This site on a phage recombination protein asks a binder to cover exposed aromatic side chains while also satisfying the acidic residues, hydroxyl groups and strand backbone around them. Covering a ring calls for a nonpolar partner, but burying a polar neighbour is costly unless its hydrogen bonds to water are replaced.

Target sequence: MTELDINIELAKSLGYEYTVENQGFKLFVYINGLKFDPCNNINQAWVLMLDHDISVTKTSNDTFIGLHCLGSRYNNFDNENLCCDDWVEDKKPLVAAMKTILKIRS

The starting design is an 89-residue minibinder with three helices: SPLKMAGNKTMGRLVMMDQYLMARKKDPNADKAIVEELFEQVVDLRAQVKAYSDQVEAPGFVPSAEKEAQAASLKAKAKGIMDKIYANQ

Predicted starting complex, target first:
């Protein structure tokens, strides 16, 4: 699944009317004449993450995990009550977050 | 799915262990060989939990006693790593 595919599926899931247009030999999603690229635009990603209760954390082997955790009250790793509703690992942090959003919306 | 949630809980614990071990790596007094060994165990177990989750989340997956035993084994392995982390604080 490419970043373009992720951005398209997000636009669809969110109910936006979008176009896919060429800019500099690369295809981008546009909504109301503005580039929509939450896979690479932190300001766009942050809004979506807040709306969907998404966190991103770095792993010890240079990957990132997007997490949807409902009501976590855990303060240590001994706690059996740590809840993670869904997660996606990716090498890119915003991609991990956006894939997690698509997963919980599916 | 109870099997999906079991995997999610084990992954959450492993992510917390990752955060702890990254902090320990920066401690000049930490035994770096032990910290690196525990990192490798956490990384390997996260890969196993990922493979488990891919299977139990696949279309057409049917719960089984084998998958329940696999979930319990992954949870026990995570606890084993956690015990080693506590022993080496």
């Amino acid at each position: 699944m490419t970043e373009l595919d992720i951005n398209i599926e997000l636009a669809k899931s969110l109910g936006y009317e979008y176009t896919v247009e060429n800019q500099g030999f690369k295809l981008f999603v546009y909504i109301n004449g503005l580039k929509f690229d939450p896979c690479n635009n932190i300001n766009q990603a942050w809004v979506l993450m807040l709306d969907h209760d998404i966190s991103v954390t770095k792993t010890s082997n240079d990957t990132f995990i997007g997490l949807h955790c409902l009501g976590s009250r855990y303060n240590n790793f001994d706690n059996e009550n740590l809840c993670c509703d869904d997660w996606v690992e990716d090498k890119k942090p915003l991609v991990a977050a956006m894939k997690t959003i698509l997963k919980i919306r599916s | 799915s109870p099997l999906k949630m079991a995997g999610n809980k084990t992954m959450g614990r492993l992510v917390m262990m990752d955060q702890y071990l990254m902090a320990r790596k920066k401690d000049p007094n930490a035994d770096k060989a032990i910290v690196e060994e525990l990192f490798e165990q956490v990384v390997d177990l996260r890969a196993q939990v990922k493979a488990y989750s891919d299977q139990v989340e696949a279309p057409g997956f049917v719960p089984s006693a084998e998958k329940e035993a696999q979930a319990a084994s992954l949870k026990a392995k995570a606890k084993g790593i956690m015990d080693k982390i506590y022993a080496n604080q």

All structures and effects on binding described here are computed predictions, with no laboratory measurement behind them. Each variant mutates the baseline, meaning the best binder so far, and its mutations carry forward only if it becomes the new baseline.

## Lys9Arg and Arg46Met

Lys9 in helix 1 grazes target Leu82. Arg46 in helix 2 lies against the target's Thr59, hydrogen-bonds to its Asn61 and forms a salt bridge with its Glu89. The predicted result for binding is a loss relative to the baseline. The binder cannot be placed reliably. Losing the arginine's polar contacts is a plausible cause, though Lys9Arg may contribute.

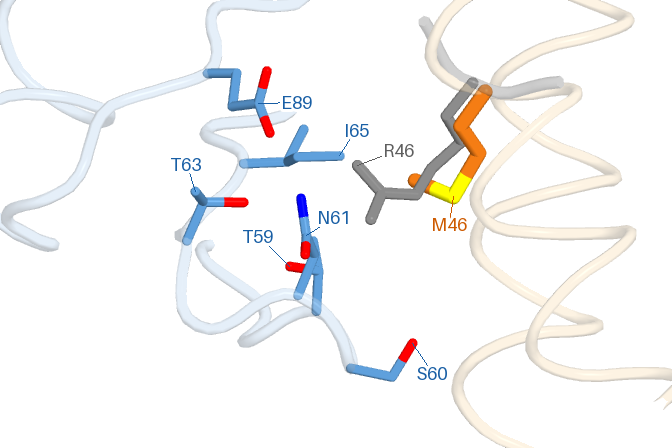
Arg46Met with target Thr59, Asn61 and Glu89; close-ups show the old side chain in gray, the new one in orange and target residues in blue. Dashes in these pictures mark polar contacts in a single prediction; the description keeps to bonds found in a majority of the models.

## Asn8Lys and Met82Asn

Asn8 in helix 1 hydrogen-bonds to target Trp87 and the backbone of target Cys84 and Asp85. Met82 in helix 3 rests on target Phe77 and Asp78. One would expect this variant to bind more weakly than the baseline. No dependable complex emerges. A long lysine probably cannot reproduce asparagine's close backbone bonding, but the mutations are not separated.

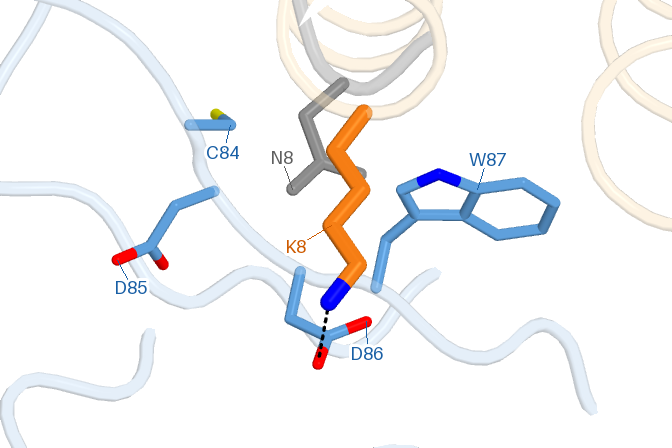
Asn8Lys beside target Cys84, Asp85, Asp86 and Trp87.

## Phe39Leu and Tyr86Lys

Phe39 in helix 2 contacts target Ser60, and Tyr86 in helix 3 contacts target Phe77. Together, the mutations are predicted to make the design bind far better, and it becomes the baseline. Leu39 keeps the serine contact, while Lys86 has no steady partner. Leucine may fit the loop more easily, or lysine may suit the acidic surroundings, but the contacts do not explain so large a gain.

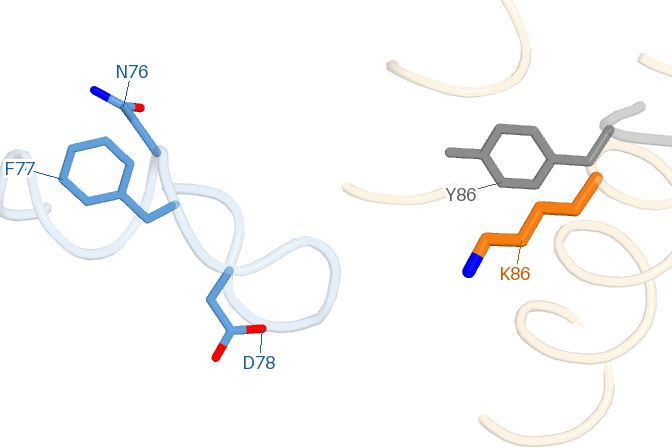
Tyr86Lys near target Asn76, Phe77 and Asp78.

## Lys4Ala and Arg46Lys

Lys4 in helix 1 forms a salt bridge with target Asp86, as Arg46 does with target Glu89. The predicted interface is much worse than the baseline's. The binding geometry is unresolved. Alanine cannot pair with an acid, and lysine keeps arginine's charge without its broad hydrogen-bonding group, so either mutation could be responsible.

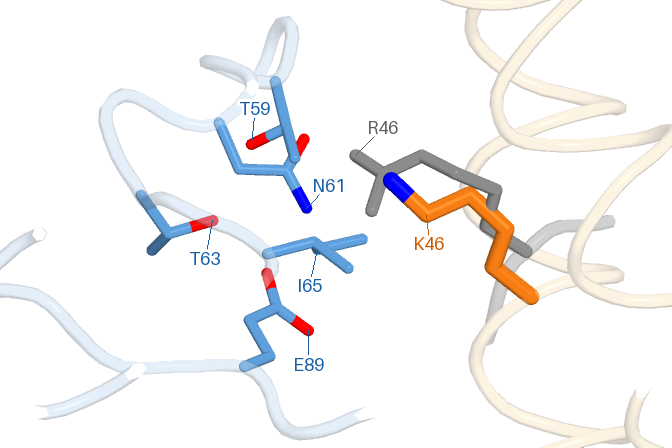
Arg46Lys with target Thr59, Asn61 and Glu89.

## Met11Leu and Val43Thr

Met11 in helix 1 lies against target Trp87, and Val43 in helix 2 against target Asn61. With both mutations in place, predicted binding falls sharply. Leu11 still meets the tryptophan, but Thr43 only skims target Ser60 and Asn61, and binder Asp18 loses its packing against target Thr59 and Ser60. This suggests a loosened fit around that loop, which either mutation might cause.

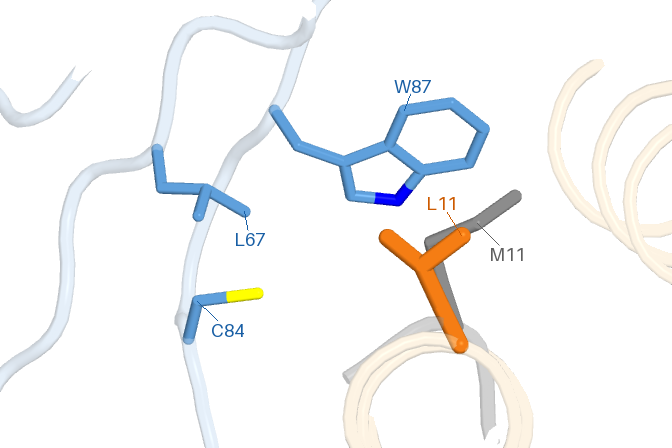
Met11Leu among target Leu67, Cys84 and Trp87.

## Lys50Leu

Lys50 in helix 2 rests against target Trp87. When binding is modelled for this variant, the result is a large loss relative to the baseline. No reliable placement is found. A nonpolar side chain alone seems insufficient here: lysine may supply both a flexible chain for the ring and a positive charge near the target's acids.

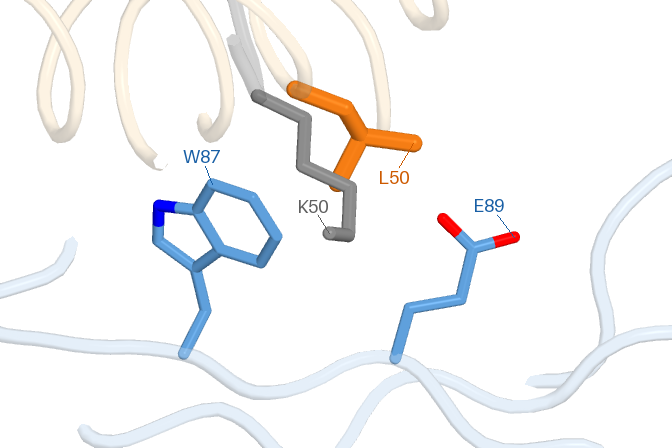
Lys50Leu beside target Trp87 and Glu89.

## Gln19Thr and Ser53Ile

Gln19 in helix 1 hydrogen-bonds to the backbone of target Lys58, while Ser53 in helix 2 brushes target Trp87. This variant is expected to bind much more weakly than the baseline. Ile53 now sits against the tryptophan and binder Lys86 pairs with target Asp78, but Thr19 hardly reaches target Thr57 and Lys58. Threonine is probably too short for the backbone bond, and the added contacts apparently do not compensate.

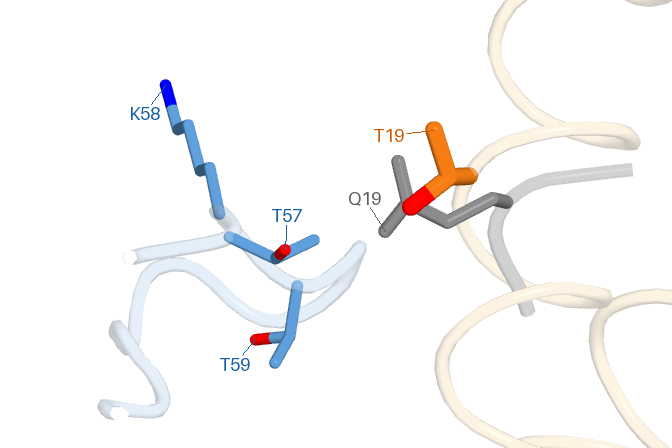
Gln19Thr alongside target Thr57, Lys58 and Thr59.

## Arg13Lys and Arg46Phe

Arg13 in helix 1 has only a glancing contact with target Glu80, whereas Arg46 engages target Thr59, Asn61 and Glu89. In the prediction, these mutations make the design bind worse. Lys13 grazes target Asn79 and Leu82, and Phe46 lies on target Thr59 and Ile65. Binder Lys50 and Lys86 gain salt bridges to target Glu89 and Asp78 respectively, which may partly offset the polar contacts lost with Arg46.

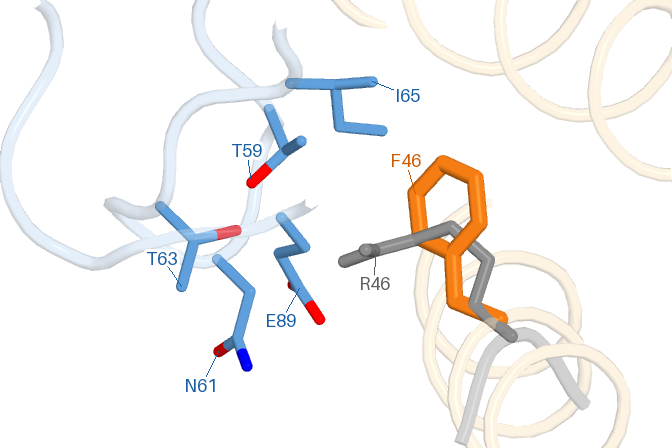
Arg46Phe with target Thr59, Ile65 and Glu89.

## Asp18Thr and Lys50Leu

Asp18 in helix 1 fits against target Thr59 and Ser60, hydrogen-bonding to the serine's side chain and backbone. Lys50 contacts target Trp87. The computed interface is far poorer than that of the baseline. There is no trustworthy complex to inspect. Since Lys50Leu alone gives a large predicted loss, this variant says little about Asp18Thr.

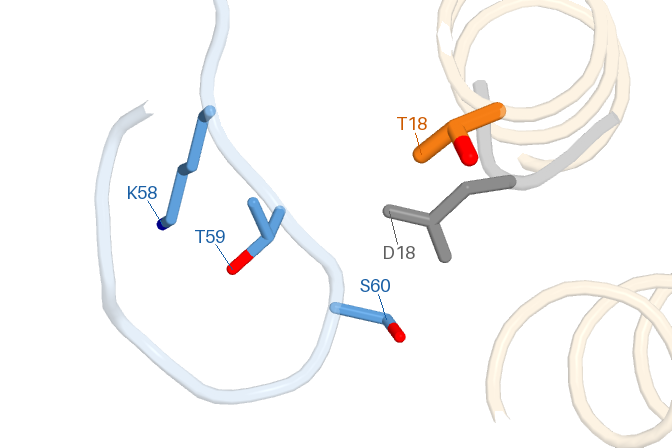
Asp18Thr beside target Lys58, Thr59 and Ser60.

## Arg13Asp and Asp18Met

Arg13 sits at the edge of target Glu80, and Asp18 bonds to target Ser60. With this pair in place, modelled binding drops steeply. The binder's position is uncertain. Methionine cannot reproduce aspartate's hydrogen bonds, and Asp13 may be repelled by the glutamate, so both are plausible causes.

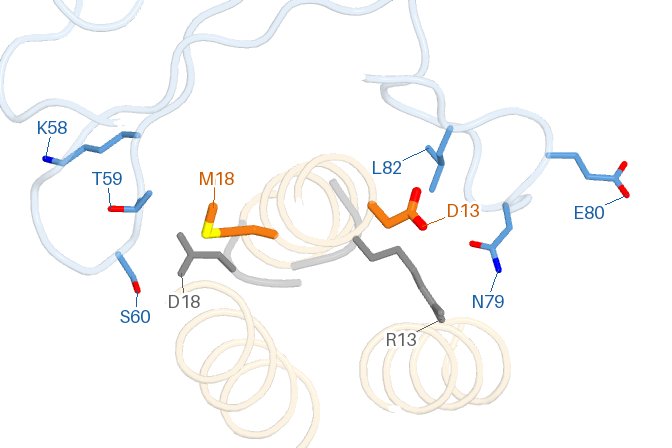
Asp18Met and Arg13Asp with target Thr59, Ser60, Glu80 and Leu82.

## Arg46Gln

Arg46, the partner of target Thr59, Asn61 and Glu89, is mutated alone. The result for predicted binding is a large loss against the baseline. No well-defined complex appears. Glutamine can hydrogen-bond but is shorter and neutral, which suggests that arginine's reach and charge matter here.

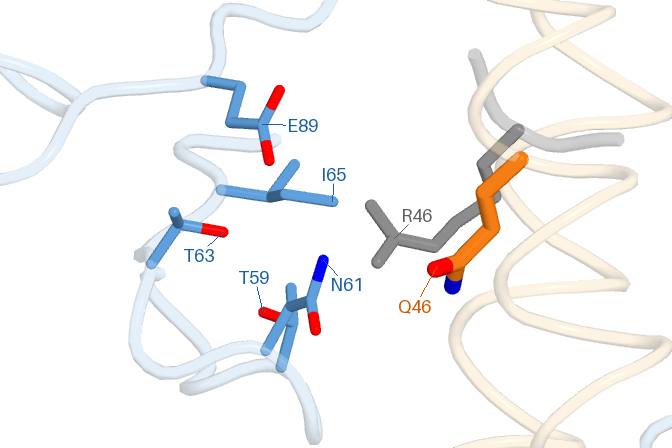
Arg46Gln near target Thr59, Asn61 and Glu89.

## Lys4His and Arg46Tyr

Lys4 and Arg46 form salt bridges with target Asp86 and Glu89 respectively. One would expect the variant to bind far less tightly than the baseline. Its contacts cannot be assigned reliably. Tyrosine is neutral and histidine mostly so, and the likely cost is weaker charge pairing along this acidic strand.

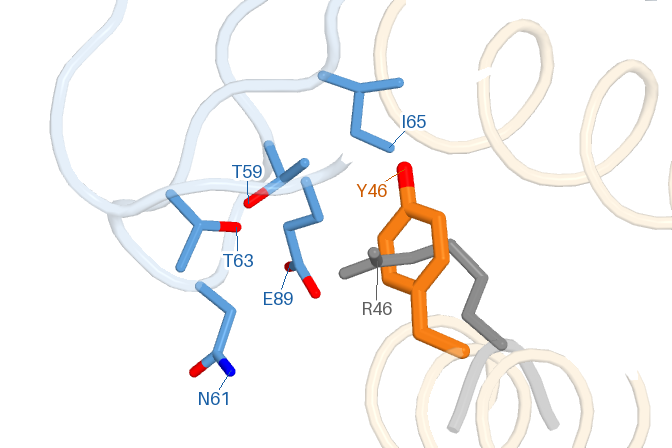
Arg46Tyr with target Thr59, Asn61, Ile65 and Glu89.

## Met11Leu and Glu57Tyr

Met11 touches target Trp87. Glu57 in helix 2 forms a salt bridge with target Lys103 but also lies near the like charge of target Asp86. The mutations are predicted to make the design bind much worse. No clear binding arrangement emerges. Losing the bridge may outweigh any relief from repulsion, although Met11Leu, shared with an earlier large loss, could also be responsible.

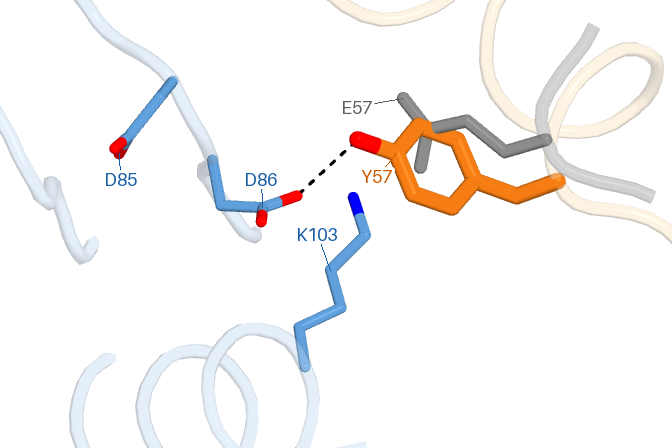
Glu57Tyr near target Asp85, Asp86 and Lys103.

## Arg13Leu and Ala51Glu

Arg13 only brushes target Glu80, and Ala51 in helix 2 has no lasting target contact. The modelled interface is better than the baseline's, and both mutations carry forward. Leu13 lightly touches target Phe77 and Leu82, while Glu51 finds no steady partner. Leucine may suit this nonpolar patch, but such faint contacts do not establish which mutation helps.

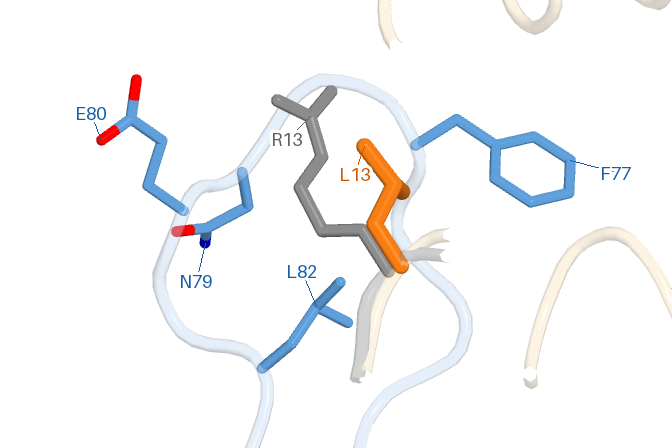
Arg13Leu among target Phe77, Asn79, Glu80 and Leu82.

## Met82His

Binder Met82 rests against target Phe77. With histidine in its place, predicted binding rises, and this variant becomes the baseline. His82 keeps the ring contact and hydrogen-bonds to that phenylalanine's backbone, and it also touches and hydrogen-bonds to target Glu80. The gain probably comes from satisfying polar groups while still covering the aromatic ring.

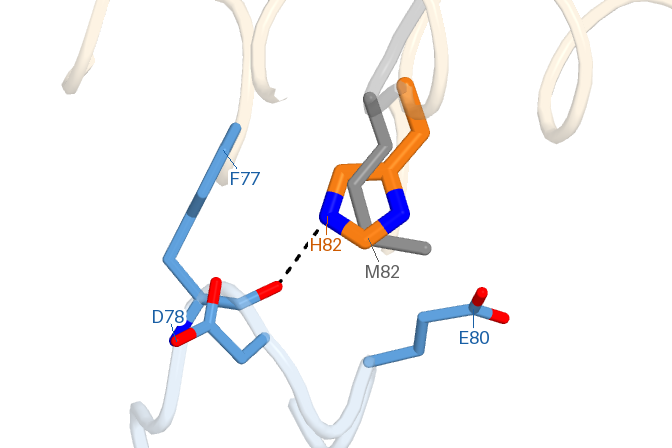
Met82His beside target Phe77, Asp78 and Glu80.

## Ser1Asn and His82Lys

Ser1, at the binder's N-terminus, makes no steady contact, while His82 engages target Phe77 and Glu80. The computed result for binding is approximate parity with the baseline, which is retained. Asn1 remains free, and Lys82 keeps the packing and backbone bond with target Phe77 but loses the glutamate. Binder Lys86 gains a salt bridge to target Asp78, and binder Gln19 trades its hydrogen bond to target Thr57 for packing. The backbone bond shared by histidine and lysine may be what position 82 chiefly needs.

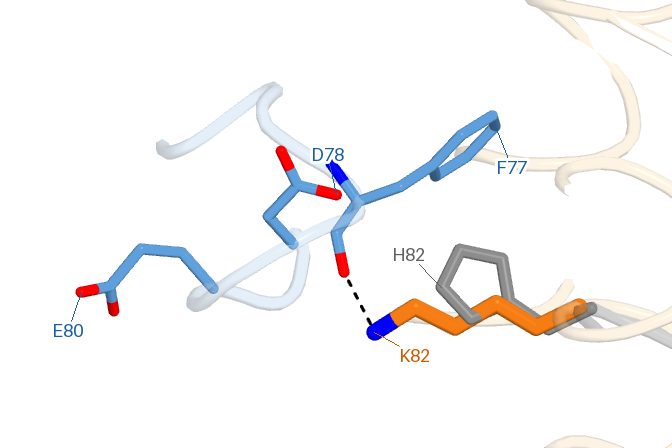
His82Lys with target Phe77, Asp78 and Glu80.

## Asp18Gln

Asp18 nestles against target Thr59 and Ser60 and hydrogen-bonds to the serine. The variant is expected to bind much more weakly than the baseline. Gln18 retains only the threonine contact, and binder Gln19 loses its bond to the backbone of target Lys58. A short carboxylate seems to fit this loop closely and may also hold its neighbour in register.

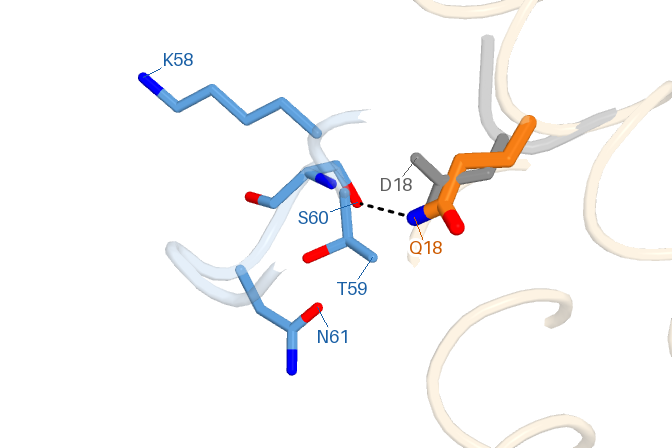
Asp18Gln alongside target Lys58, Thr59, Ser60 and Asn61.

## Gly12Ile and Arg46His

Gly12 in helix 1 scarcely meets target Leu82 and Cys84, while Arg46 spans target Thr59, Asn61 and Glu89. As modelled, these mutations make the design bind far worse. Ile12 contacts target Leu67 and Cys84, and His46 touches target Ile65 and hydrogen-bonds to target Glu89. Binder Lys50 and Ser53 gain packing against target Glu89 and Trp87 respectively, but binder Val43 leaves target Asn61. Histidine may be a poor substitute for arginine, or the bulk of Ile12 may shift the binder.

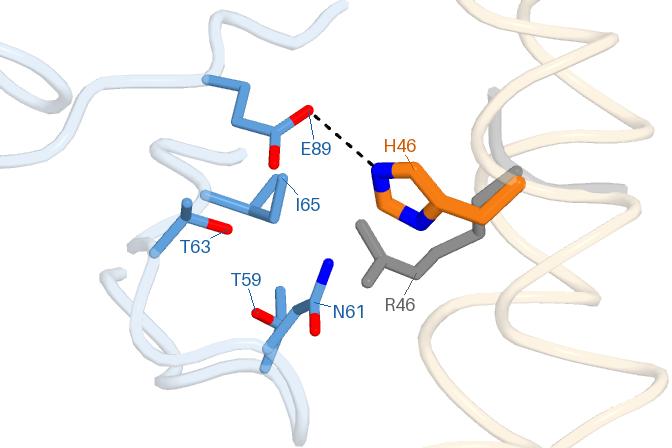
Arg46His with target Thr59, Asn61, Ile65 and Glu89.

## Glu51Ala and Lys86Tyr

Both mutations restore starting residues. Glu51 has no steady partner, while Lys86 in this baseline lies against target Phe77. The predicted interface is worse than that of the baseline. Neither Ala51 nor Tyr86 holds a target contact. The loss fits a preference for lysine near the target's acidic residues, though an indirect effect of position 51 remains possible.

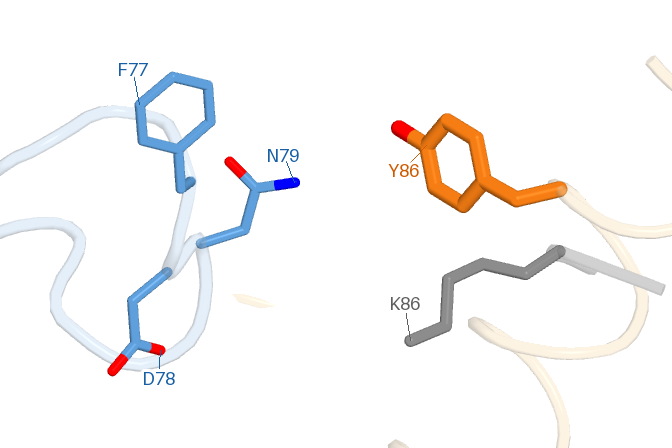
Lys86Tyr near target Phe77, Asp78 and Asn79.

## What the target wants

The best design is the Met82His variant, which also carries Arg13Leu, Phe39Leu, Ala51Glu and Tyr86Lys. It is predicted to bind far better than the start, with a confidently modelled interface.

Final sequence: SPLKMAGNKTMGLLVMMDQYLMARKKDPNADKAIVEELLEQVVDLRAQVKEYSDQVEAPGFVPSAEKEAQAASLKAKAKGIHDKIKANQ

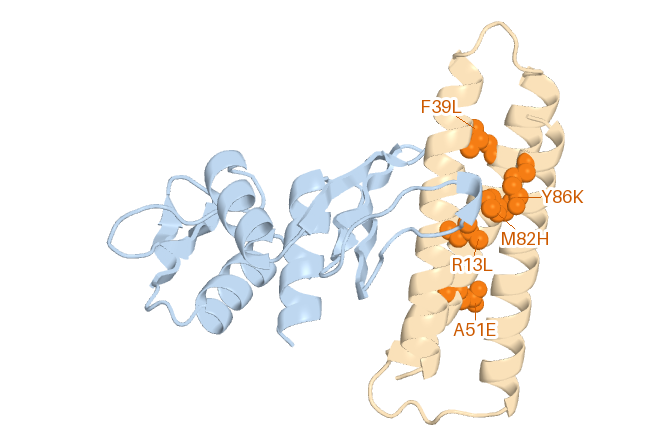
The whole final complex, with the target in pale blue, the binder in pale orange and side chains that differ from the start as orange spheres.

The predictions favor closely matched polar residues along the target's strands and adjoining loop. The clearest cases, each supported by a single mutation, are a short Asp18 for target Ser60, a long, charged Arg46 for target Asn61 and Glu89, and Lys50 against target Trp87. Paired mutations give weaker support for keeping the binder's Asn8 and Gln19 as backbone partners, its Met11 on the tryptophan, and its Lys4 and Glu57 in salt bridges.

Around target Phe77, the favored design keeps a largely nonpolar cover of binder Met16, Met17, Tyr20 and Ile85, with histidine or lysine at position 82 to bond to the target backbone. Binder Leu13, Leu39, Glu51 and Lys86 accompany predicted gains, although none is tested alone. The predictions argue against lengthening the side chain at binder position 18, replacing Arg46 or Lys50, and trading hydrogen bonds or salt bridges for extra nonpolar contact.